# Editing a minibinder against a Tc1-like transposase domain

A tryptophan sits on one of the target's helices, flanked by a cysteine and a methionine, close to the open edge of a β-strand. That strand and the helices on either side form our site on a bacterial Tc1-like transposase DDE domain-containing protein.

The target sequence: MKEVVHEVAPDTPIEVWFMDEARVGQQGTLTRIWAKRGTRPRAVRDHRYTWAWIFGAVCPERAVGAAVVLPEVNVHAMNIHLAEISRCVSKGAHAVLVLDGAGWHTSPRLHLPENISLLPLPRYAPELNPVENIWEFLRQNLLSHRVWDSYDAIVDACCHAWSTLMRTPDQIATITRRSWAQVKL

The starting 68-residue minibinder: MSESLETIEESLRAMENKPNFTLAILSYDPDNPEVRGSEVIIRKGKRRRASDSPYSKELLAIGEELLA

Predicted complex (target, then binder):
């Protein structure tokens, strides 16, 4: 922890944030786009259009978060997410953002805000990331709807699930605090 | 207005030509803490305005310009 924030003024409050990405979607989509006049055939669409990526970050201590839903996982998506996390950090505070050590998560092309420092997790400790518990909660809510026929439908489902969780700070604290009694900072 | 909006605009310009692009941003709003999250949804060819704040309006305007 000290090594990550050594550039920060000594009395700056520190917030710990956790982030992860998840893919949301389903196999197969029913559509009428190839129907003959007066018929309703079933067709399987290109699976590229049945998935969305959600970038999610949470500060368990404050029970707040920031998410971005996009069709791709890349440095540009991460820069958008970092900018939103930066805006959600308390004024005058510095965030330590805990994430996995995937190569592009530490890319020099990232636009890292001045109030955020990255702390990569070891590859073999995913259970230390409370966002995994958030994904489990969202999966339960998202997967109750088994047929999504467009990318935008998946995006709307992700937005609803995330916003529902964010309106319940006690739920956020419960989901993430239990997972993190052992986190050392 | 801010480094955050500049970064988001630059990143959107890098992705604006992708087909079927929709961006959703769902964040805690430190200026409106009683509203537990702001929502901005920008769909190529469509849009949705969610939060009534200066930041959300500026973000929506950027998205409307780039993703119309």
């Amino acid at each position: 922890m000290k090594e990550v924030v050594h550039e920060v003024a000594p009395d700056t409050p520190i917030e710990v944030w956790f982030m992860d990405e998840a893919r949301v979607g389903q196999q197969g989509t029913l559509t009428r786009i190839w129907a003959k006049r007066g018929t309703r055939p079933r067709a399987v669409r290109d699976h590229r259009y049945t998935w969305a990526w959600i970038f999610g970050a949470v500060c368990p201590e404050r029970a707040v978060g920031a998410a971005v839903v996009l069709p791709e996982v890349n440095v540009h998506a991460m820069n958008i997410h970092l900018a939103e996390i930066s805006r959600c950090v308390s004024k005058g505070a510095h965030a330590v953002l805990v994430l996995d050590g995937a190569g592009w998560h530490t890319s020099p092309r990232l636009h890292l805000p001045e109030n955020i420092s990255l702390l990569p997790l070891p590859r073999y400790a995913p259970e230390l990331n409370p966002v995994e518990n958030i994904w489990e909660f969202l999966r339960q809510n998202l997967l109750s709807h088994r047929v999504w026929d467009s990318y935008d439908a998946i995006v709307d489902a992700c937005c609803h699930a995330w916003s529902t969780l964010m309106r319940t700070p006690d739920q956020i604290a419960t989901i993430t605090r239990r997972s993190w009694a052992q986190v050392k900072l | 207005m801010s480094e955050s909006l500049e970064t988001i605009e630059e990143s959107l310009r890098a992705m604006e030509n992708k087909p079927n692009f929709t961006l959703a941003i769902l964040s805690y709003d430190p200026d409106n803490p009683e509203v537990r999250g702001s929502e901005v949804i920008i769909r190529k060819g469509k849009r949705r305005r969610a939060s009534d704040s200066p930041y959300s309006k500026e973000l929506l305007a950027i998205g409307e310009e780039l993703l119309a």

The binder's first strand pairs with the target's through backbone hydrogen bonds to G65, A67 and V69, while its first helix lies across the target's H76, I80 and A83. All structures and binding outcomes here are computer predictions, with nothing measured in a lab. Each step edits the binder and compares the result with the baseline, the best design so far.

## Step 1: Y55A

Y55, on the binder's second helix, hydrogen-bonds to the target's E84 and rests against both E84 and R87. Replacing it with alanine is predicted to weaken binding sharply. A55 only grazes R87, and losing the ring and its hydrogen bond together is the likely cost. The starting design remains the baseline.

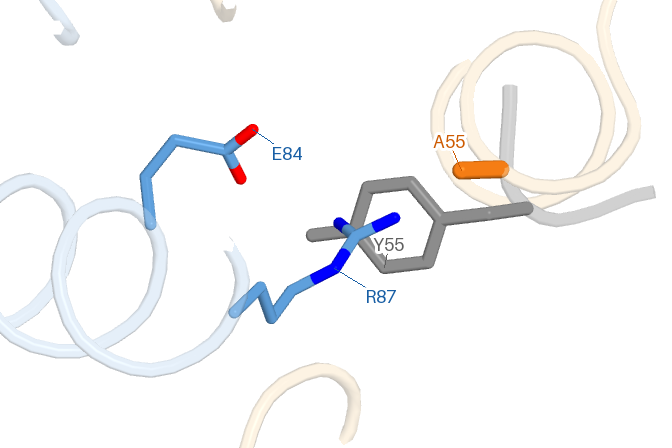
Y55A beside the target's E84 and R87, with the old side chain gray, the new one orange and target residues blue. Only one of the repeated predictions is pictured each time, with dashes for its possible hydrogen bonds; the discussion ignores those that don't recur across predictions.

## Step 2: S11A+M15L+L23V

The binder's S11, in the first helix, touches the target's H76 and I80. M15, just past that helix, touches H76, and L23, on the first strand, meets L70.

The predicted effect is positive, and this design becomes the baseline. A11 and V23 keep the same partners, while L15 settles against E72. Elsewhere, the binder's I25 reaches I80 and S27 gains a hydrogen bond to R87. Alanine favors helices and may suit greasy I80 better than serine does, but the three edits share the credit.

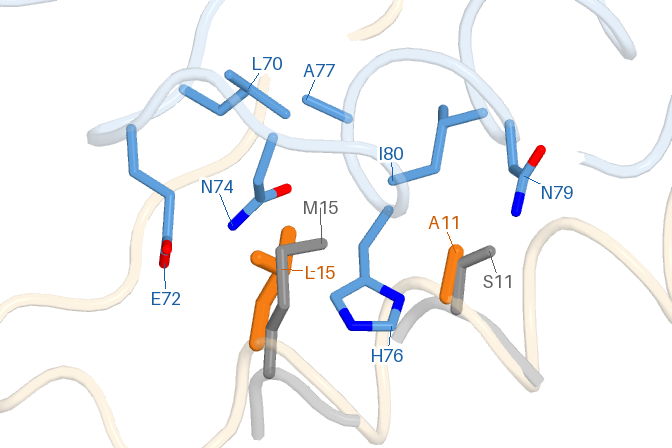
M15L and S11A near the target's E72, H76 and I80.

## Step 3: F21Y

F21 sits in the loop before the binder's first strand, with no steady hold on the target in this baseline. Adding a hydroxyl is predicted to weaken binding. Y21 does lean on the target's P71, so the contacts offer no clear explanation. F21 stays.

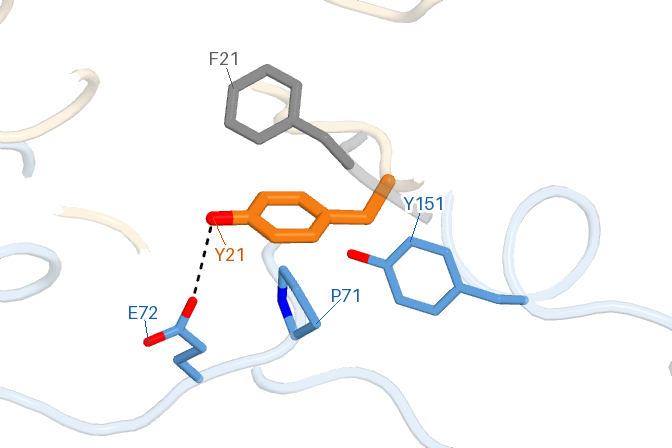
F21Y with the target's P71, E72 and Y151.

## Step 4: A11Y

The binder's A11 tucks against the target's H76 and I80. With tyrosine here, the predicted effect is strongly negative, and we keep alanine.

Y11 adds contacts with L70, P71 and A77, plus a hydrogen bond to the E72 backbone. However, its helix neighbors I8 and L12 lose A83 and I80, respectively. The big ring probably props the helix out of its seat.

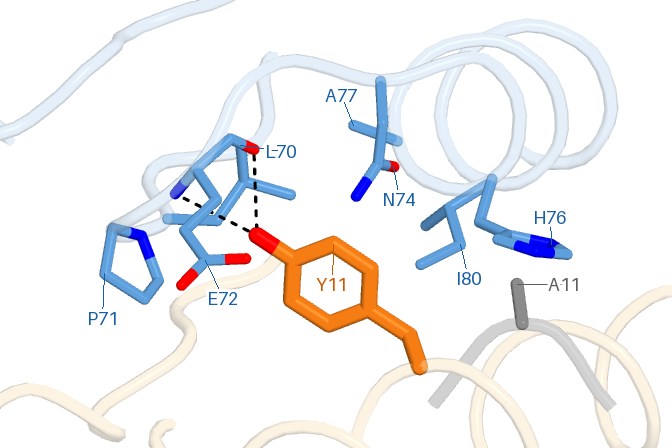
A11Y among the target's L70, P71, E72, H76, A77 and I80.

## Step 5: I8M

I8, in the binder's first helix, lies against the target's I80 and A83. For methionine, the predicted effect is negative. M8 keeps I80 but trades A83 for E84, and its flexible chain may fill this spot less snugly than branched isoleucine. The baseline holds.

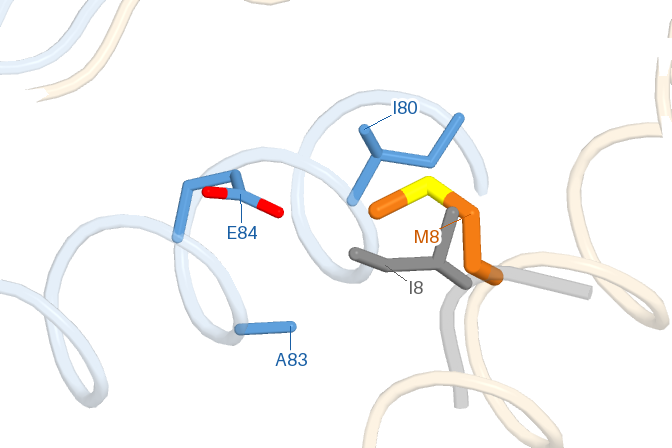
I8M against the target's I80, A83 and E84.

## Step 6: L26P

The binder's L26 pairs its backbone with the target's A67, and its side chain nestles against A67, C159 and W162. Proline is predicted to weaken binding severely, and no reliable bound arrangement emerges. Lacking a backbone NH, proline likely disrupts the strand pairing while also giving up leucine's hydrophobic reach. L26 stays.

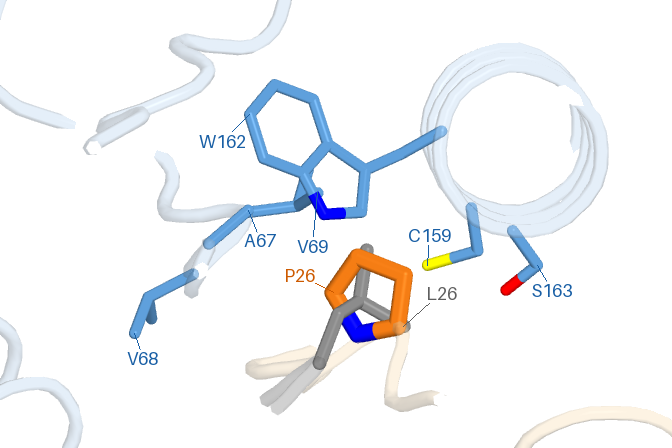
L26P by the target's A67, V69, C159 and W162.

## Step 7: I41P

I41, on the binder's second strand, only brushes the target's D156 and C159. Proline here has a large negative predicted effect, again leaving the binder's placement uncertain, and is dropped. With so little direct contact to lose, the likelier cause is damage to the binder's own sheet.

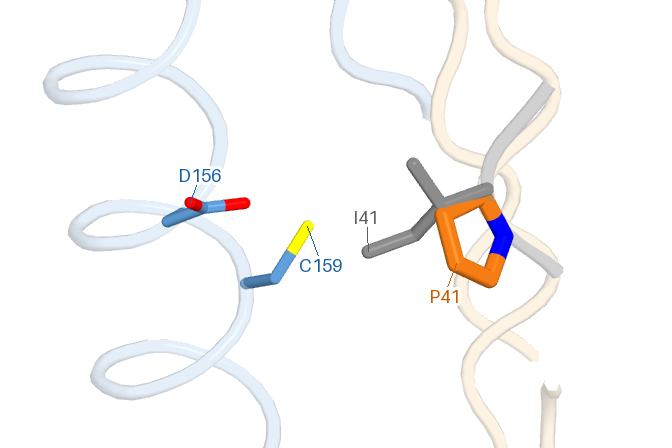
I41P near the target's D156 and C159.

## Step 8: G37Y

G37 lies in the loop between the binder's strands and makes no lasting contact with the target. Tyrosine is predicted to strengthen binding, and it joins the baseline.

Y37 spreads across the target's W162, S163, M166 and R167. A broad ring suits tryptophan, methionine and the long stem of arginine, so the gain probably comes from covering surface that glycine leaves bare.

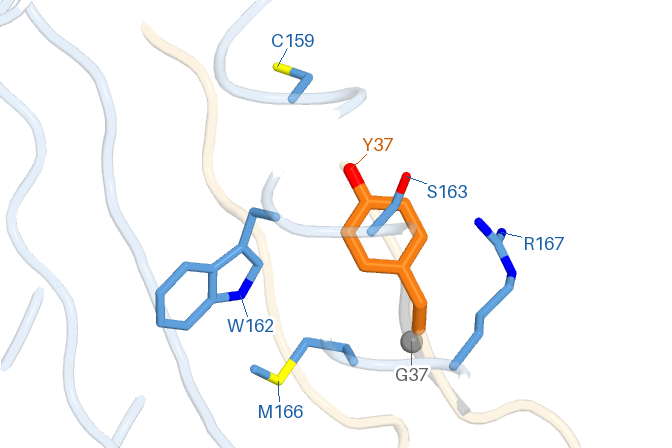
G37Y with the target's W162, S163, M166 and R167.

## Step 9: F21Y+E34D+Y55R

The binder's F21 now skims the target's P71, loop residue E34 has no steady partner, and Y55 holds E84 and R87. Together, the edits are predicted to weaken binding, so none is kept.

Neither Y21 nor D34 engages the target. R55 forms a salt bridge with E84 but brings positive charge close to R87, and the binder's R36 loses its hydrogen bonds to the A63 and M166 backbones. Repulsion may contribute, though F21Y was already unfavorable alone.

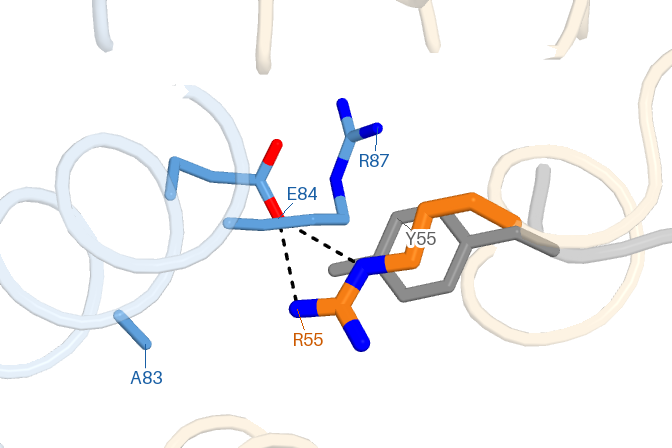
Y55R beside the target's A83, E84 and R87.

## Step 10: Y55E

The binder's Y55, which spans the target's E84 and R87, now becomes glutamate. The predicted effect is strongly negative, and tyrosine stays. E55 makes a salt bridge with R87 but loses E84. These opposite charges sit side by side, so a charged residue that attracts one probably suits the other poorly.

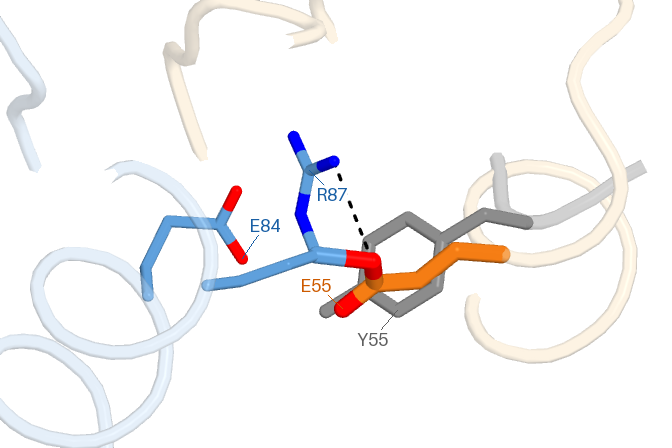
Y55E with the target's E84 and R87.

## Step 11: A14V+K18M+Y55H

A14, in the binder's first helix, touches the target's H76. Loop residue K18 grazes E72, and Y55 bridges E84 and R87. The predicted effect is neutral, so the baseline stands.

V14 keeps H76, M18 lies against P71 and E72, and H55 rests on E84 and R87 while hydrogen-bonding to both. Histidine may preserve tyrosine's role as a polar, largely uncharged ring, although the other edits could be masking a cost.

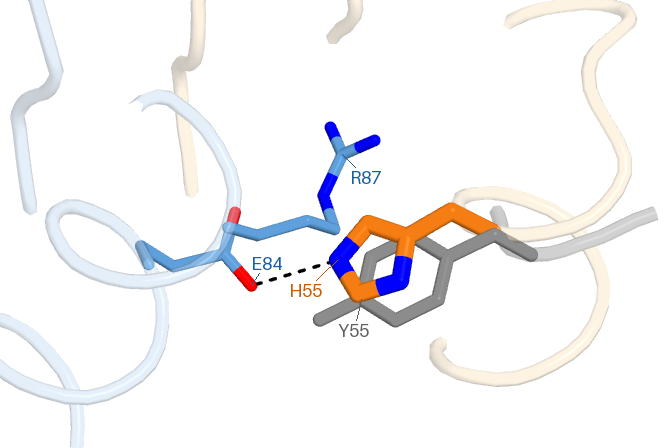
Y55H next to the target's E84 and R87.

## Step 12: A14S

Here A14, the binder's small contact with the target's H76, changes alone. Serine is predicted to weaken binding and is set aside. S14 still touches H76, but farther away the binder's Y37 loses W162 and R49 loses a salt bridge to D156. Serine's lower helix preference may matter, though the local contacts don't settle it.

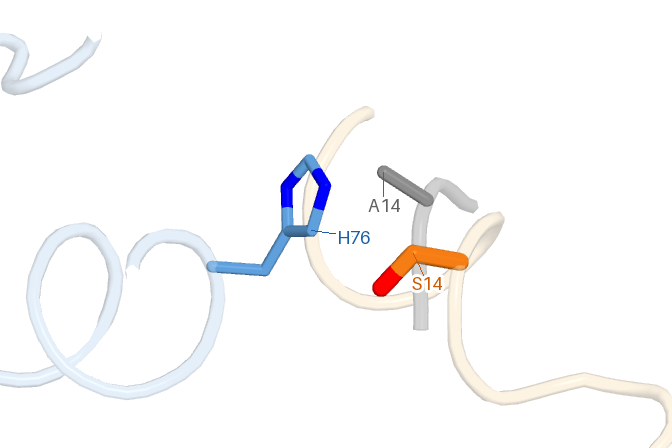
A14S against the target's H76.

## Step 13: E16K

E16, in the loop after the binder's first helix, hydrogen-bonds through its backbone to the target's E72. Reversing its charge leaves predicted binding about the same, and the baseline is unchanged. K16 finds no steady partner, even with acidic E72 in the area, suggesting that charge here matters little.

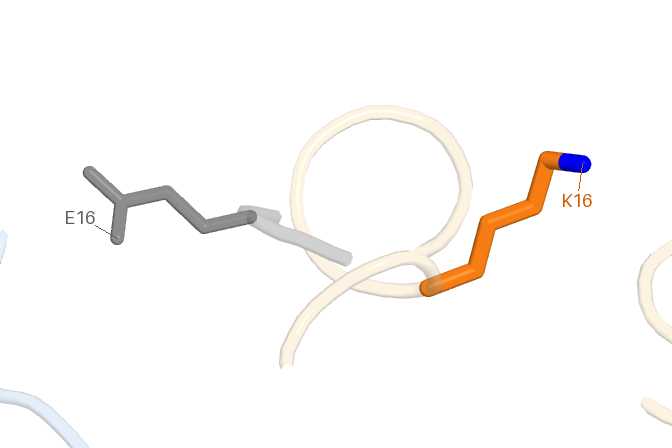
E16K, with the old binder laid onto the new pose and no target residue close enough to draw.

## Step 14: F21D

The binder's F21 has only a glancing contact with the target's P71. Aspartate is predicted to weaken binding greatly and is not carried forward.

D21 just brushes Y151, and the binder's L12 loses I80. Since tyrosine is also unfavorable here, phenylalanine may serve as nonpolar support within the binder, holding helix and strand in position.

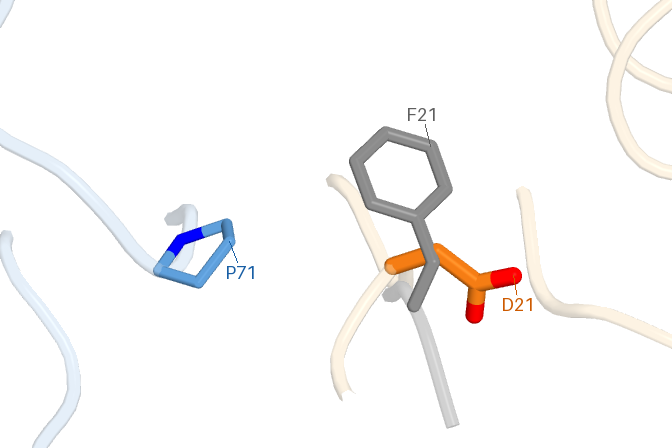
F21D near the target's P71.

## Step 15: L15V+Y37H+E39Q

The binder's L15 touches the target's E72 and H76, Y37 covers W162, S163, M166 and R167, and second-strand E39 grazes C159. The combined predicted effect is strongly negative, and the baseline stays.

V15 scarcely reaches H76, H37 retains only S163, and Q39 hydrogen-bonds to S163. Shrinking both packing side chains likely costs more than that bond returns, though their shares can't be separated.

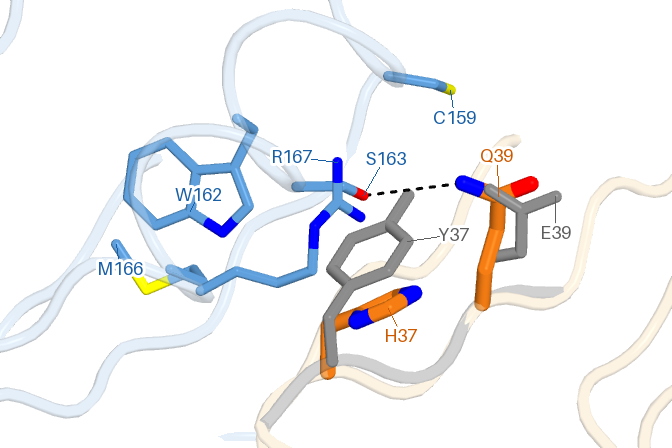
Y37H and E39Q by the target's C159, W162, S163, M166 and R167.

## Step 16: Y28I+P30K+E39D

Just past the binder's first strand, Y28 rests on the target's V64 and pairs backbones with G65. P30 leans on R87, and E39 skims C159. These edits are predicted to weaken binding substantially, so all are dropped.

I28 keeps V64 and reaches C88, but its backbone bonds to R87 instead of G65. K30 hydrogen-bonds to the R87 and V89 backbones, while D39 has no steady contact. The loop may be rearranging at the expense of strand pairing, with no single edit clearly responsible.

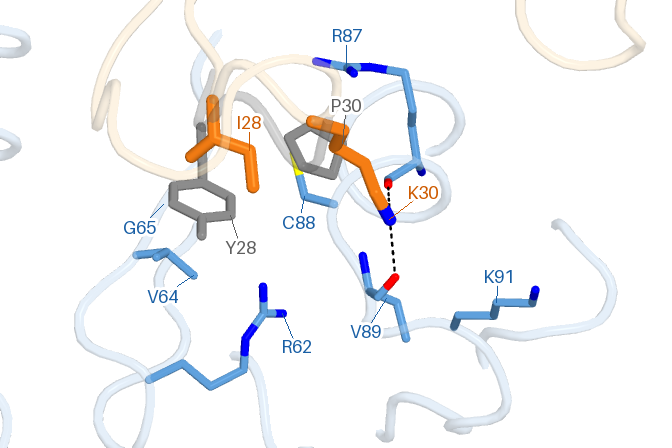
Y28I and P30K among the target's V64, G65, R87, C88 and V89.

## Step 17: I8L+E10Q+E16Q

The binder's I8 now contacts the target's I80, A83 and E84. Its helix neighbor E10 brushes H111, and E16's backbone bonds to E72. The predicted effect is negative, and the baseline holds.

L8 keeps only I80, Q10 still brushes H111, and Q16 has no steady partner. Like methionine, leucine loses A83, which hints that shape matters at position 8, though this step doesn't isolate it.

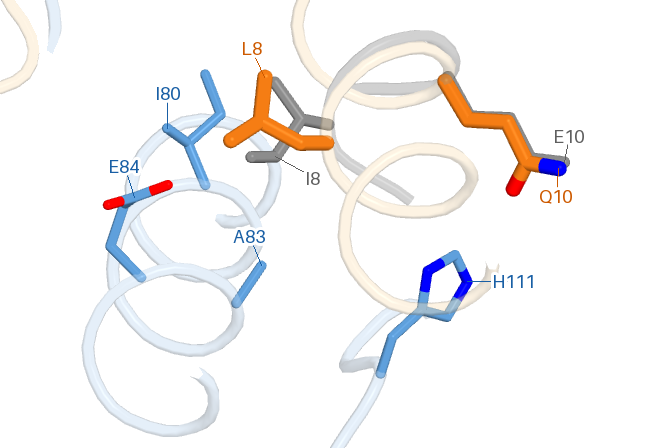
I8L and E10Q with the target's I80, A83, E84 and H111.

## The final design

The best design is the one from step 8, carrying S11A+M15L+L23V+G37Y. It is predicted to bind much more strongly than the start, with a confidently modelled interface.

Its sequence: MSESLETIEEALRALENKPNFTVAILSYDPDNPEVRYSEVIIRKGKRRRASDSPYSKELLAIGEELLA

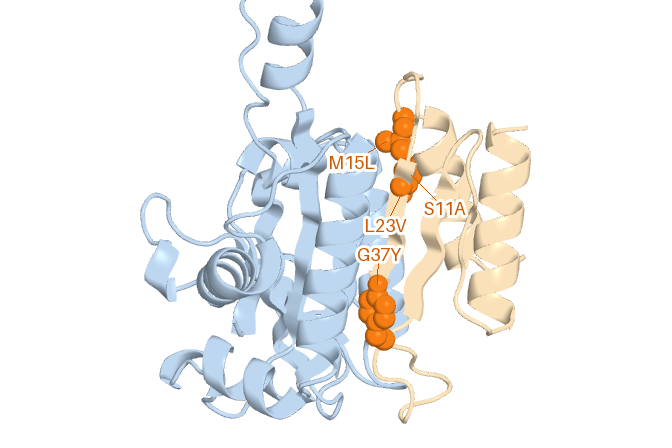
The final complex, with the target pale blue, the binder pale orange and side chains that differ from the start as orange spheres.

## What this target wants

The predictions favor a binder that extends the target's sheet, with A24, L26 and Y28 pairing to the target's V69, A67 and G65. Leucine at binder position 26 reaches the target's C159 and W162, and tyrosine at 37 covers the neighboring surface from W162 to R167. Proline is strongly disfavored at strand positions 26 and 41.

Against the target's H76, I80 and A83, they favor a close-fitting nonpolar helix face: isoleucine at 8, alanine at 11 and 14, and leucine just beyond at 15. Avoid a bulky ring at 11 or serine at 14. Phenylalanine is preferred at 21 despite its scant target contact, whereas 16 tolerates a charge reversal.

The target's E84 and R87 are best served, in these predictions, by a hydrogen-bonding ring at binder position 55: tyrosine, or possibly histidine. Avoid trimming that ring away or swapping it for a charge that suits only half of the pair.